The target was an Rrf2 family transcriptional regulator from a Planctomycetales bacterium. The site comprised a helical surface and a neighbouring glycine-rich loop between two strands, and the binder was a 112-residue nanobody. All structures and outcomes below were computed by a structure prediction model, not measured, and real binding may differ.

Target sequence: MIPQTAEYALRAVSYLINHPGEPVRRALIAEETCVSADYLHKILQELDRAGIVSTQRGPGGGYLLKADPTTLTLWDVYSVVADLPRIHSCPLGIKEHEQLCPLHQMLDDMTKTMEDSLKSTKILELMSIKPNEASCNFPGTKE

Starting nanobody: EVQLVESGGGLVQAGGSLRLSCVASGINIEYDFMAWYRQPPGNERDWVATIYDDETEYADSVKGRFTVSRDNAKNTLYLQMNSLEPEDTATYYCWDQDYDIWGQGTLVTVSS

Computed backbone of the complex, before any changes:
């Protein structure tokens, strides 16, 4: 399950990727991503600290994508705002367990699959998939 | 409707102090990127001070004399202006970057 904060961060970054060149005001991002402006404030602050977005002050200011959109992955954004805990050693604390038990191994395999998918998926590549007429057009235009 | 309304301007002698207020309605400014600008007579609008979260920044010409602050309970932005000089004479404007909204301005005149 994707944490809500991670989904909202991905929405915001996806919007900025598709609106390059000029800073975008937080209120507009909030409207277009369907995230409350106050919640988005916290997300953008974390993304700024991580170097994914930048804040431009003054008239005509707002938020810009700072990271290179051609290499930016889902993981690059997800990991800024959320954890994806892996299981590296026996959670029962048994030192003789060099391998996870079948239950914990299956749980870690599921988590690893998700991690690998996030790391291998560039956000710009998702936006180049052409939807059919009935598909969602986010982050392109208003409905 | 969304608006910013400045007040507190007036005539003051050099060395004096004024506190400007900017009351917001229709929006909550708590997390907004807010700024004060001023326009001297016959000149362009110049940046004075900015507040974002708990961080503040000032133009060199006012640093140490002006303090920007925010009262979230009153949804109000303040500019405390001390040690005023004649060159501080201007119409002062409050600006909310997130909504791109300006107030109508309040005139400050500093006489020598």
């Amino acid at each position: 399950m994707i944490p809500q904060t991670a989904e909202y961060a991905l929405r915001a970054v996806s919007y900025l990727i598709n609106h390059p060149g000029e800073p975008v005001r937080r209120a507009l991002i909030a409207e277009e991503t369907c995230v409350s402006a106050d919640y988005l404030h916290k997300i953008l602050q974390e993304l700024d600290r991580a170097g994914i977005v930048s804040t431009q002050r003054g008239p005509g200011g707002g938020y810009l994508l700072k990271a290179d959109p051609t290499t930016l992955t889902l993981w690059d954004v997800y990991s800024v705002v959320a954890d994806l805990p892996r299981i590296h050693s026996c959670p029962l604390g048994i030192k003789e367990h060099e391998q996870l038990c079948p239950l914990h191994q299956m749980l870690d395999d599921m988590t690893k699959t998700m991690e690998d998918s996030l790391k291998s998926t560039k956000i710009l590549e998702l936006m180049s998939i052409k939807p059919n007429e009935a598909s969602c057009n986010f982050p392109g235009t208003k409905e | 409707e969304v608006q910013l309304v400045e007040s507190g301007g007036g005539l003051v002698q050099a060395g004096g102090s004024l506190r400007l207020s900017c009351v917001a309605s229709g929006i909550n400014i708590e997390y907004d990127f807010m700024a004060w600008y001023r326009q001297p007579p016959g000149n362009e609008r110049d940046w004075v001070a900015t507040i974002y979260d708990d961080e503040t920044e000032y133009a060199d010409s006012v640093k140490g004399r002006f303090t920007v602050s925010r009262d979230n309970a009153k949804n109000t932005l303040y500019l405390q202006m001390n040690s005023l000089e004649p060159e501080d004479t201007a119409t002062y404007y409050c600006w909310d970057q997130d909504y791109d909204i300006w107030g109508q301005g309040t005139l400050v005149t500093v006489s020598s």

Residues were numbered sequentially along each chain, not by an antibody scheme. Each nanobody mutant was made from, and compared with, the baseline, meaning the best design up to that point.

The Y31→T, Y52→L mutant was predicted to bind about as well as the starting design. In CDR1, T31 kept the packing on target H41, lost that on D38 and gained a backbone hydrogen bond to R26. In CDR2, L52 gave up hydrogen bonds to target H41 and Y63 and only grazed the surface. The baseline was unchanged.

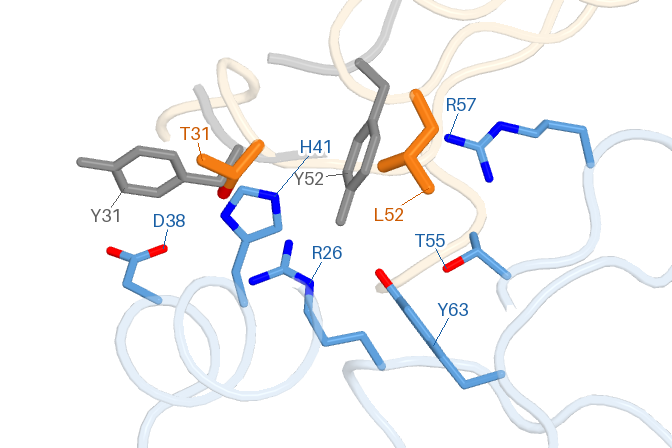
Y31→T and Y52→L near target R26, D38, H41 and Y63, with old side chains gray, new ones orange and target residues blue. Here and below, any dashes link polar atoms that lie close in one sampled model; some don't hold up in repeat predictions, and the text doesn't count them.

Predicted affinity for the D100→Y mutant stayed about the same. The CDR3 aspartate had packed against target R25, whereas the tyrosine could not be placed reliably, and the mutant was set aside.

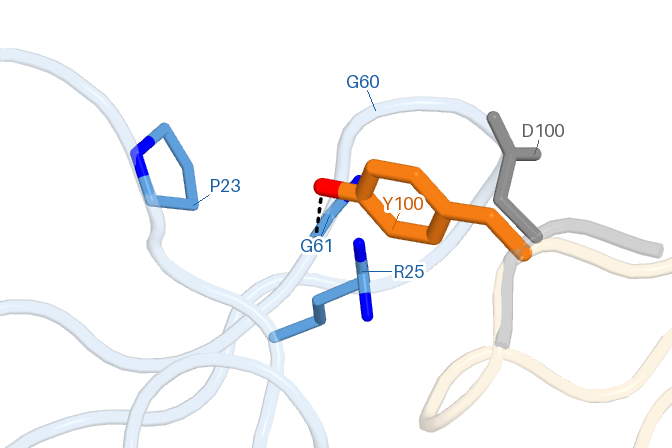
D100→Y beside target R25, G60 and G61.

Modelled engagement of the target by the Q97→D mutant persisted essentially unchanged. Q97, in CDR3, had hydrogen-bonded to the backbone of target G58 and rested on G61. The aspartate's position was uncertain, leaving this tolerance unexplained, and glutamine was retained.

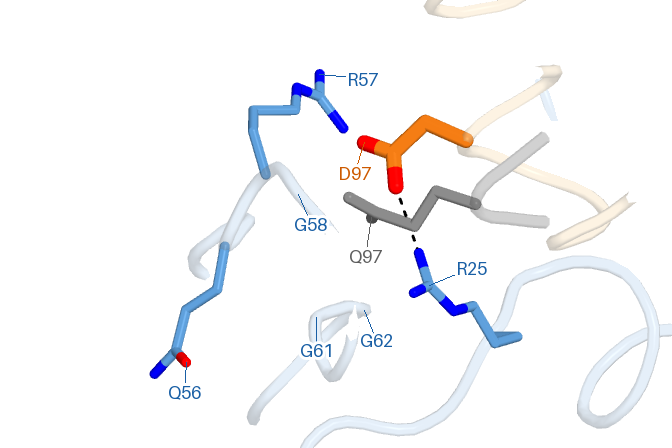
Q97→D beside target R57, G58 and G61.

The pair D53→L and Y99→L was classed as affinity-reducing in the prediction. D53 in CDR2 had hydrogen-bonded to target H41 and Q45, and Y99 in CDR3 had lain against target A27. Neither leucine was placed with confidence. Loss of the hydrogen bonds was a plausible cost, although the two effects could not be separated.

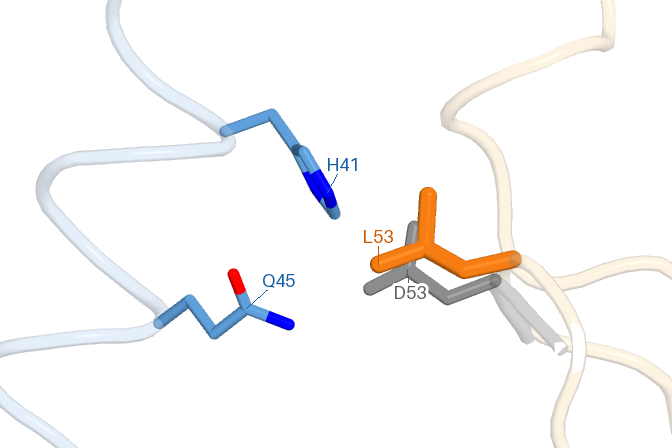
D53→L, overlaid on the earlier design's pose, with target H41 and Q45.

Set against the baseline, the Y31→E mutant was a weaker predicted binder. The tyrosine had packed on target D38 and H41. No reliable pose emerged, but glutamate removed that ring and may have brought a repelling charge close to D38.

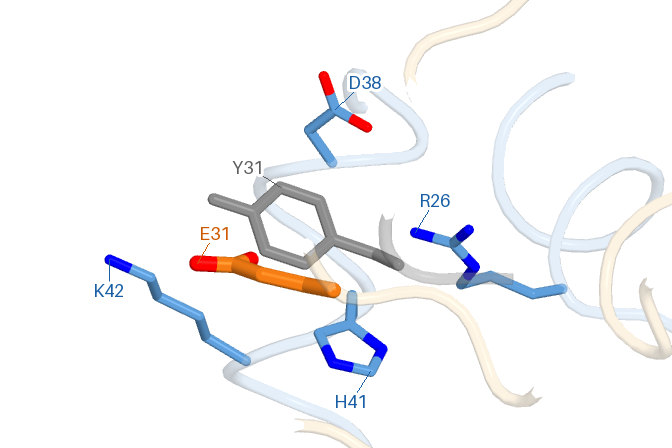
Y31→E beside target D38, H41 and K42.

Predicted affinity for the F33→M mutant went up. This CDR1 position packed on target R57 both before and after, while nanobody T50 and Q97 gained packing on the same arginine. The more flexible methionine may have let these neighbours settle closer. The mutant became the baseline.

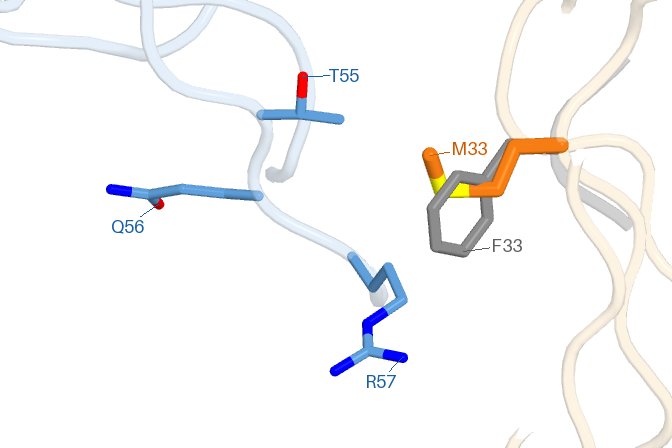
F33→M beside target T55, Q56 and R57.

With D98→Q, modelled engagement of the target waned sharply. The CDR3 aspartate had packed on target R26 and formed a salt bridge with it. Glutamine, which was not reliably positioned, is polar but neutral, so the result suggested that the charge itself mattered.

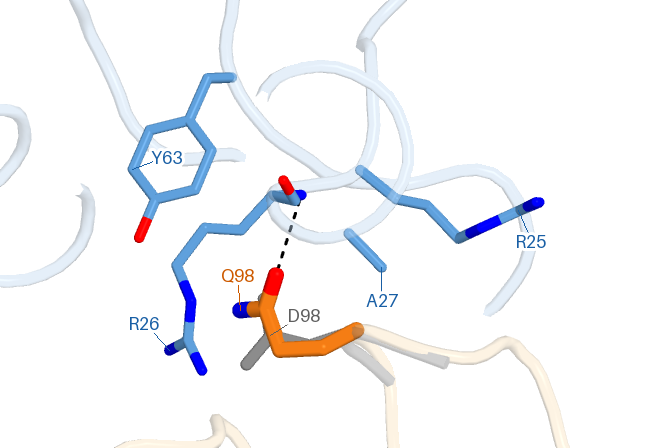
D98→Q beside target R25, R26 and A27.

Together, Y31→F and D100→Y were computed to be affinity-enhancing, and both entered the baseline. F31 preserved the tyrosine's packing on target D38 and H41 and its backbone hydrogen bonds to R26 and H41. Y100 gave up the salt bridge that D100 had by then formed with target R25, but packed on R25, G60 and G61 and hydrogen-bonded to both glycine backbones. Glycines leave their backbone accessible, which may have suited a flat, polar ring. However, D100→Y alone had been neutral earlier, so neither mutation could take sole credit.

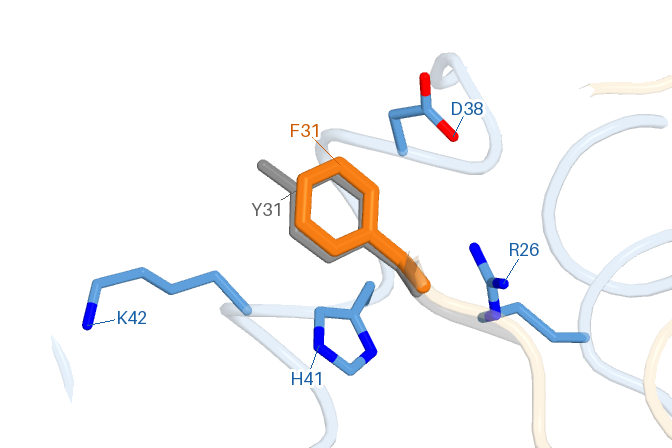
Y31→F beside target R26, D38 and H41.

The D53→F, Y99→S mutant was predicted to be a far weaker binder than this baseline. Neither new residue had a dependable pose. Phenylalanine could not supply the side-chain hydrogen bonds to target H41 and Q45, and serine offered little surface to A27; either might have contributed.

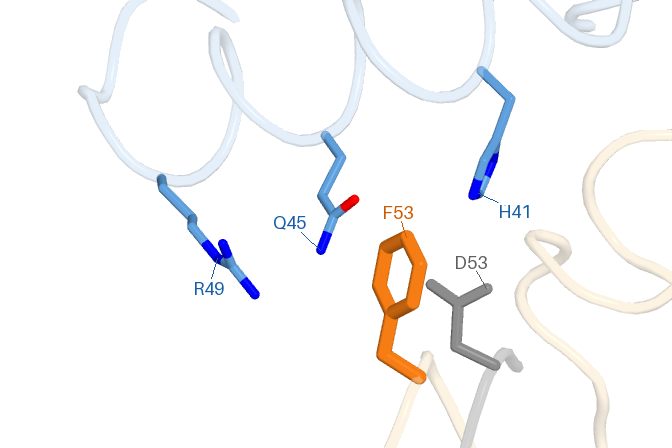
D53→F beside target H41, Q45 and R49.

Predicted affinity for the Y100→M mutant fell steeply. Methionine's placement was uncertain, but it lacked both the ring and the hydroxyl of the residue that had engaged target R25, G60 and G61. Hydrophobic bulk alone appeared insufficient there.

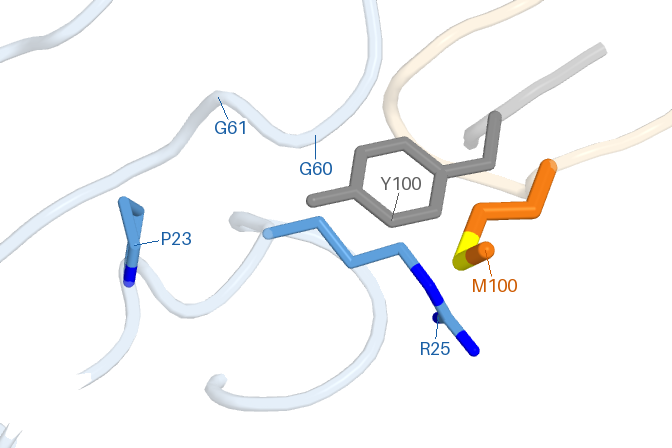
Y100→M beside target R25, G60 and G61.

Engagement by the Y99→I mutant weakened in the model. Where tyrosine had packed on target A27, the shorter, branched isoleucine merely brushed R25 and A27. Nanobody Q97 also lost its packing on target R57 and its hydrogen bonds to the Q56 and G58 backbones, gaining one to G61. The effect thus seemed to spread along CDR3.

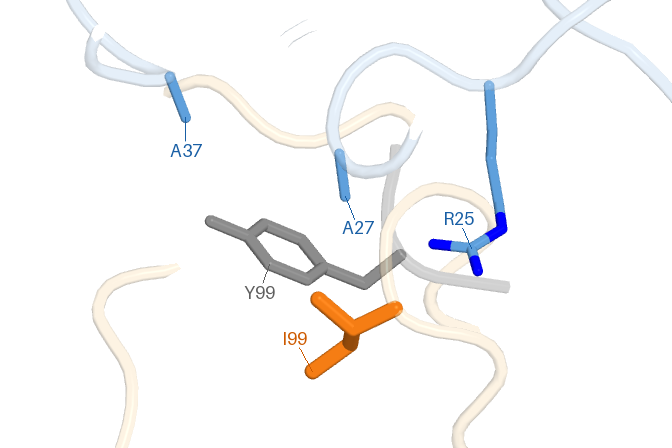
Y99→I beside target R25, A27 and A37.

The combination of D98→Y and Y100→Q was predicted to be strongly affinity-reducing. It removed both the carboxylate paired with target R26 and the ring lying against G60 and G61, and neither replacement could be located confidently. The result agreed with the earlier single replacements of D98 and Y100.

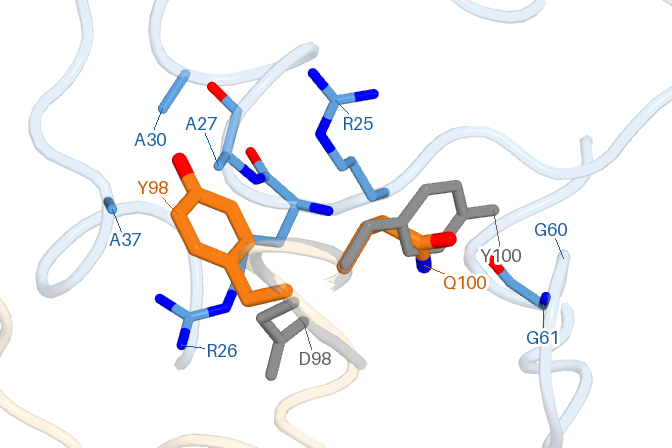
D98→Y and Y100→Q, overlaid on the earlier design's pose, with target R25, R26, G60 and G61.

Relative to the baseline, the F31→D, Y100→D mutant was a much weaker binder in the model. Aspartates of uncertain position replaced the rings on target D38 and H41 and on the glycine-rich loop. Lost packing, and perhaps repulsion between nanobody D31 and target D38, could have accounted for this.

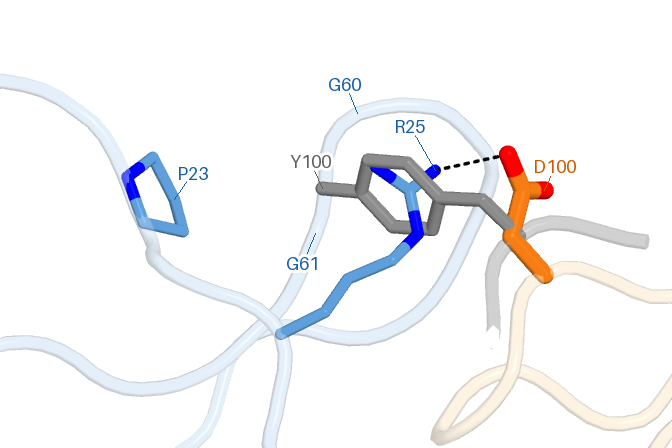
Y100→D beside target R25, G60 and G61.

Predicted affinity for the D32→Y mutant dropped greatly. D32, in CDR1, had formed a salt bridge with target R26, and the tyrosine found no well-defined pose. Taken with D98→Q, this suggested that R26 favored having both acidic partners.

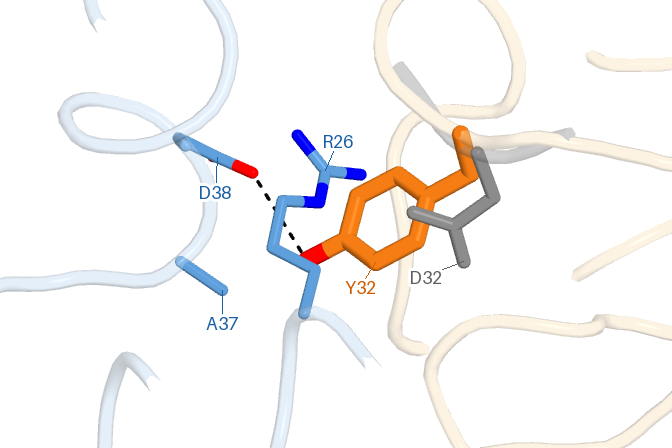
D32→Y beside target R26, A37 and D38.

With T50→E and Y52→R in CDR2, computed engagement waned. E50 kept the packing on target R57 and added a salt bridge to it. R52 exchanged the tyrosine's contacts with target H41 and Y63 for a salt bridge to D48 and a hydrogen bond to T55, while nanobody Q97 stopped packing on R57. The contacts did not readily explain the decline, although new salt bridges may fail to repay the cost of stripping water from their charges.

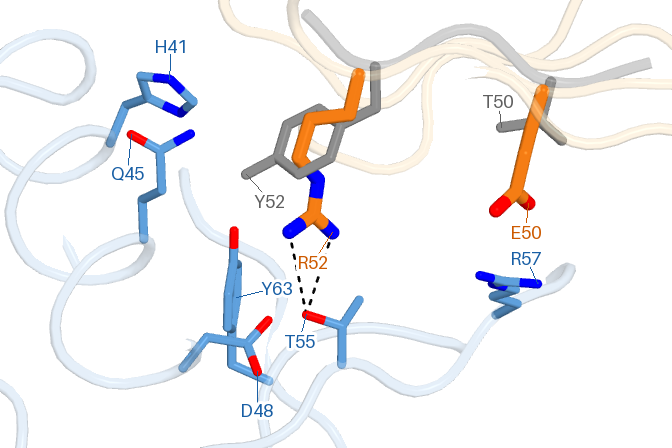
T50→E and Y52→R near target H41, D48, T55 and R57.

The pair F31→L and Y52→W was classed as severely affinity-reducing in the prediction. Both original rings had packed on target H41, and neither substitute was placed reliably. Leucine may have covered that surface less well, or tryptophan may have been too large.

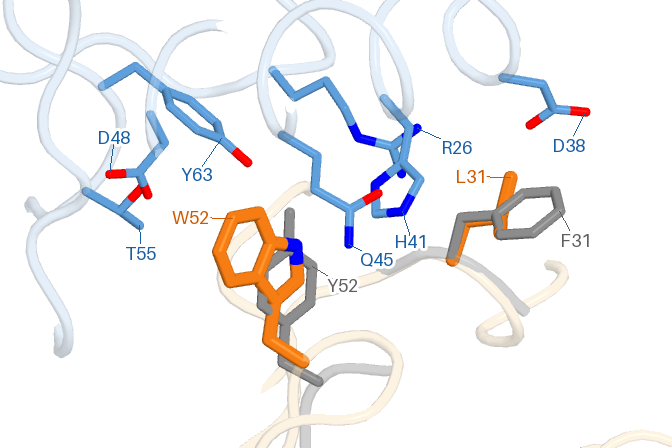
F31→L and Y52→W near target D38, H41 and Y63.

The Y52→L mutant was predicted to be a far stronger binder than the baseline, and replaced it. Leucine lost the tyrosine's hydrogen bonds to target H41 and Y63 and its packing on H41, making only glancing contact with T55, R57 and Y63. Elsewhere, nanobody M33 moved from target R57 to G61, and framework W47 gained packing on target G58 and P59. Nanobody Y37 left P59, and F31 lost its backbone hydrogen bond to H41. The smaller side chain may have allowed a better fit around the target loop. The same mutation had brought no gain when paired with Y31→T in the starting design, so its value appeared to depend on context.

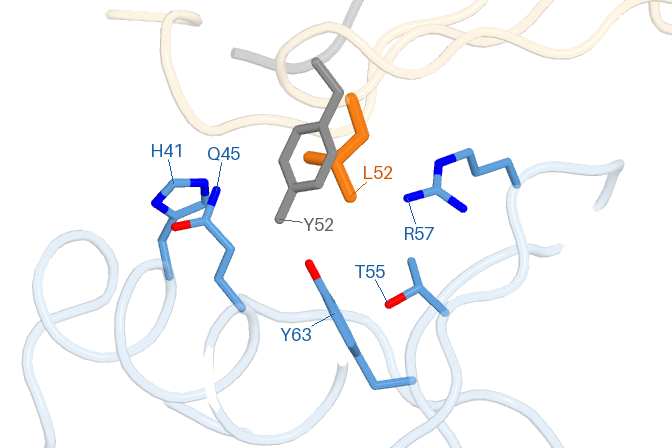
Y52→L beside target H41, T55, R57 and Y63.

Predicted affinity for the F31→S mutant went down sharply. Serine still touched target H41 but lost the packing on D38 and the backbone hydrogen bond to R26, and the pose shifted. Nanobody M33 and W47 lost their packing on the target loop, while Y37 and W95 met target P59 and nanobody E57 formed a salt bridge with R57. The ring may therefore have helped to orient the whole binder.

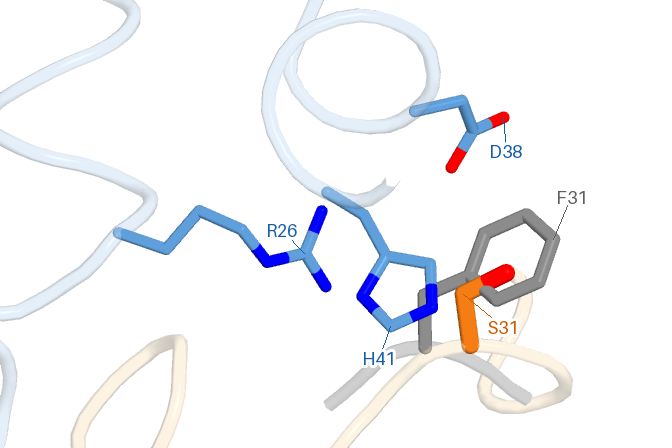
F31→S beside target R26, D38 and H41.

The best design overall carried Y31→F, F33→M, Y52→L and D100→Y. It was predicted to bind far better than the starting nanobody, with moderate confidence in the modelled interface.

Final nanobody: EVQLVESGGGLVQAGGSLRLSCVASGINIEFDMMAWYRQPPGNERDWVATILDDETEYADSVKGRFTVSRDNAKNTLYLQMNSLEPEDTATYYCWDQDYYIWGQGTLVTVSS

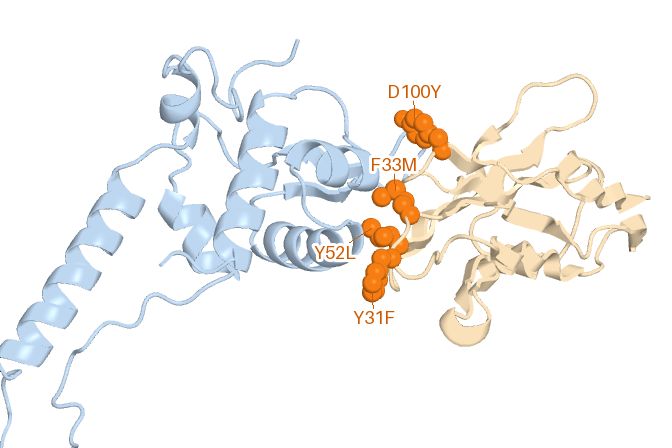
The final complex, with the target pale blue, the nanobody pale orange and side chains that differ from the start as orange spheres.

Against the target's helical surface, the predictions favored acidic residues at nanobody positions 32 and 98, both paired with target R26, and an aromatic ring at 31, lying on target D38 and H41. They also favored tyrosine at 99 against target A27, and probably aspartate at 53 for hydrogen bonds to target H41 and Q45, although D53 was never changed alone. Near the glycine-rich loop, they preferred flexible methionine at 33, compact leucine at 52 once the other mutations were present, and tyrosine at 100. In the final model, Y100 packed only on target R25, while nanobody M33, W47, T50 and Q97 helped hold the loop. The changes to avoid, on these predictions, were neutralizing either partner of R26, placing serine or an acid at 31, replacing the tyrosines at 99 or 100 with aliphatic residues and, less certainly, adding charge or bulk around positions 50 and 52.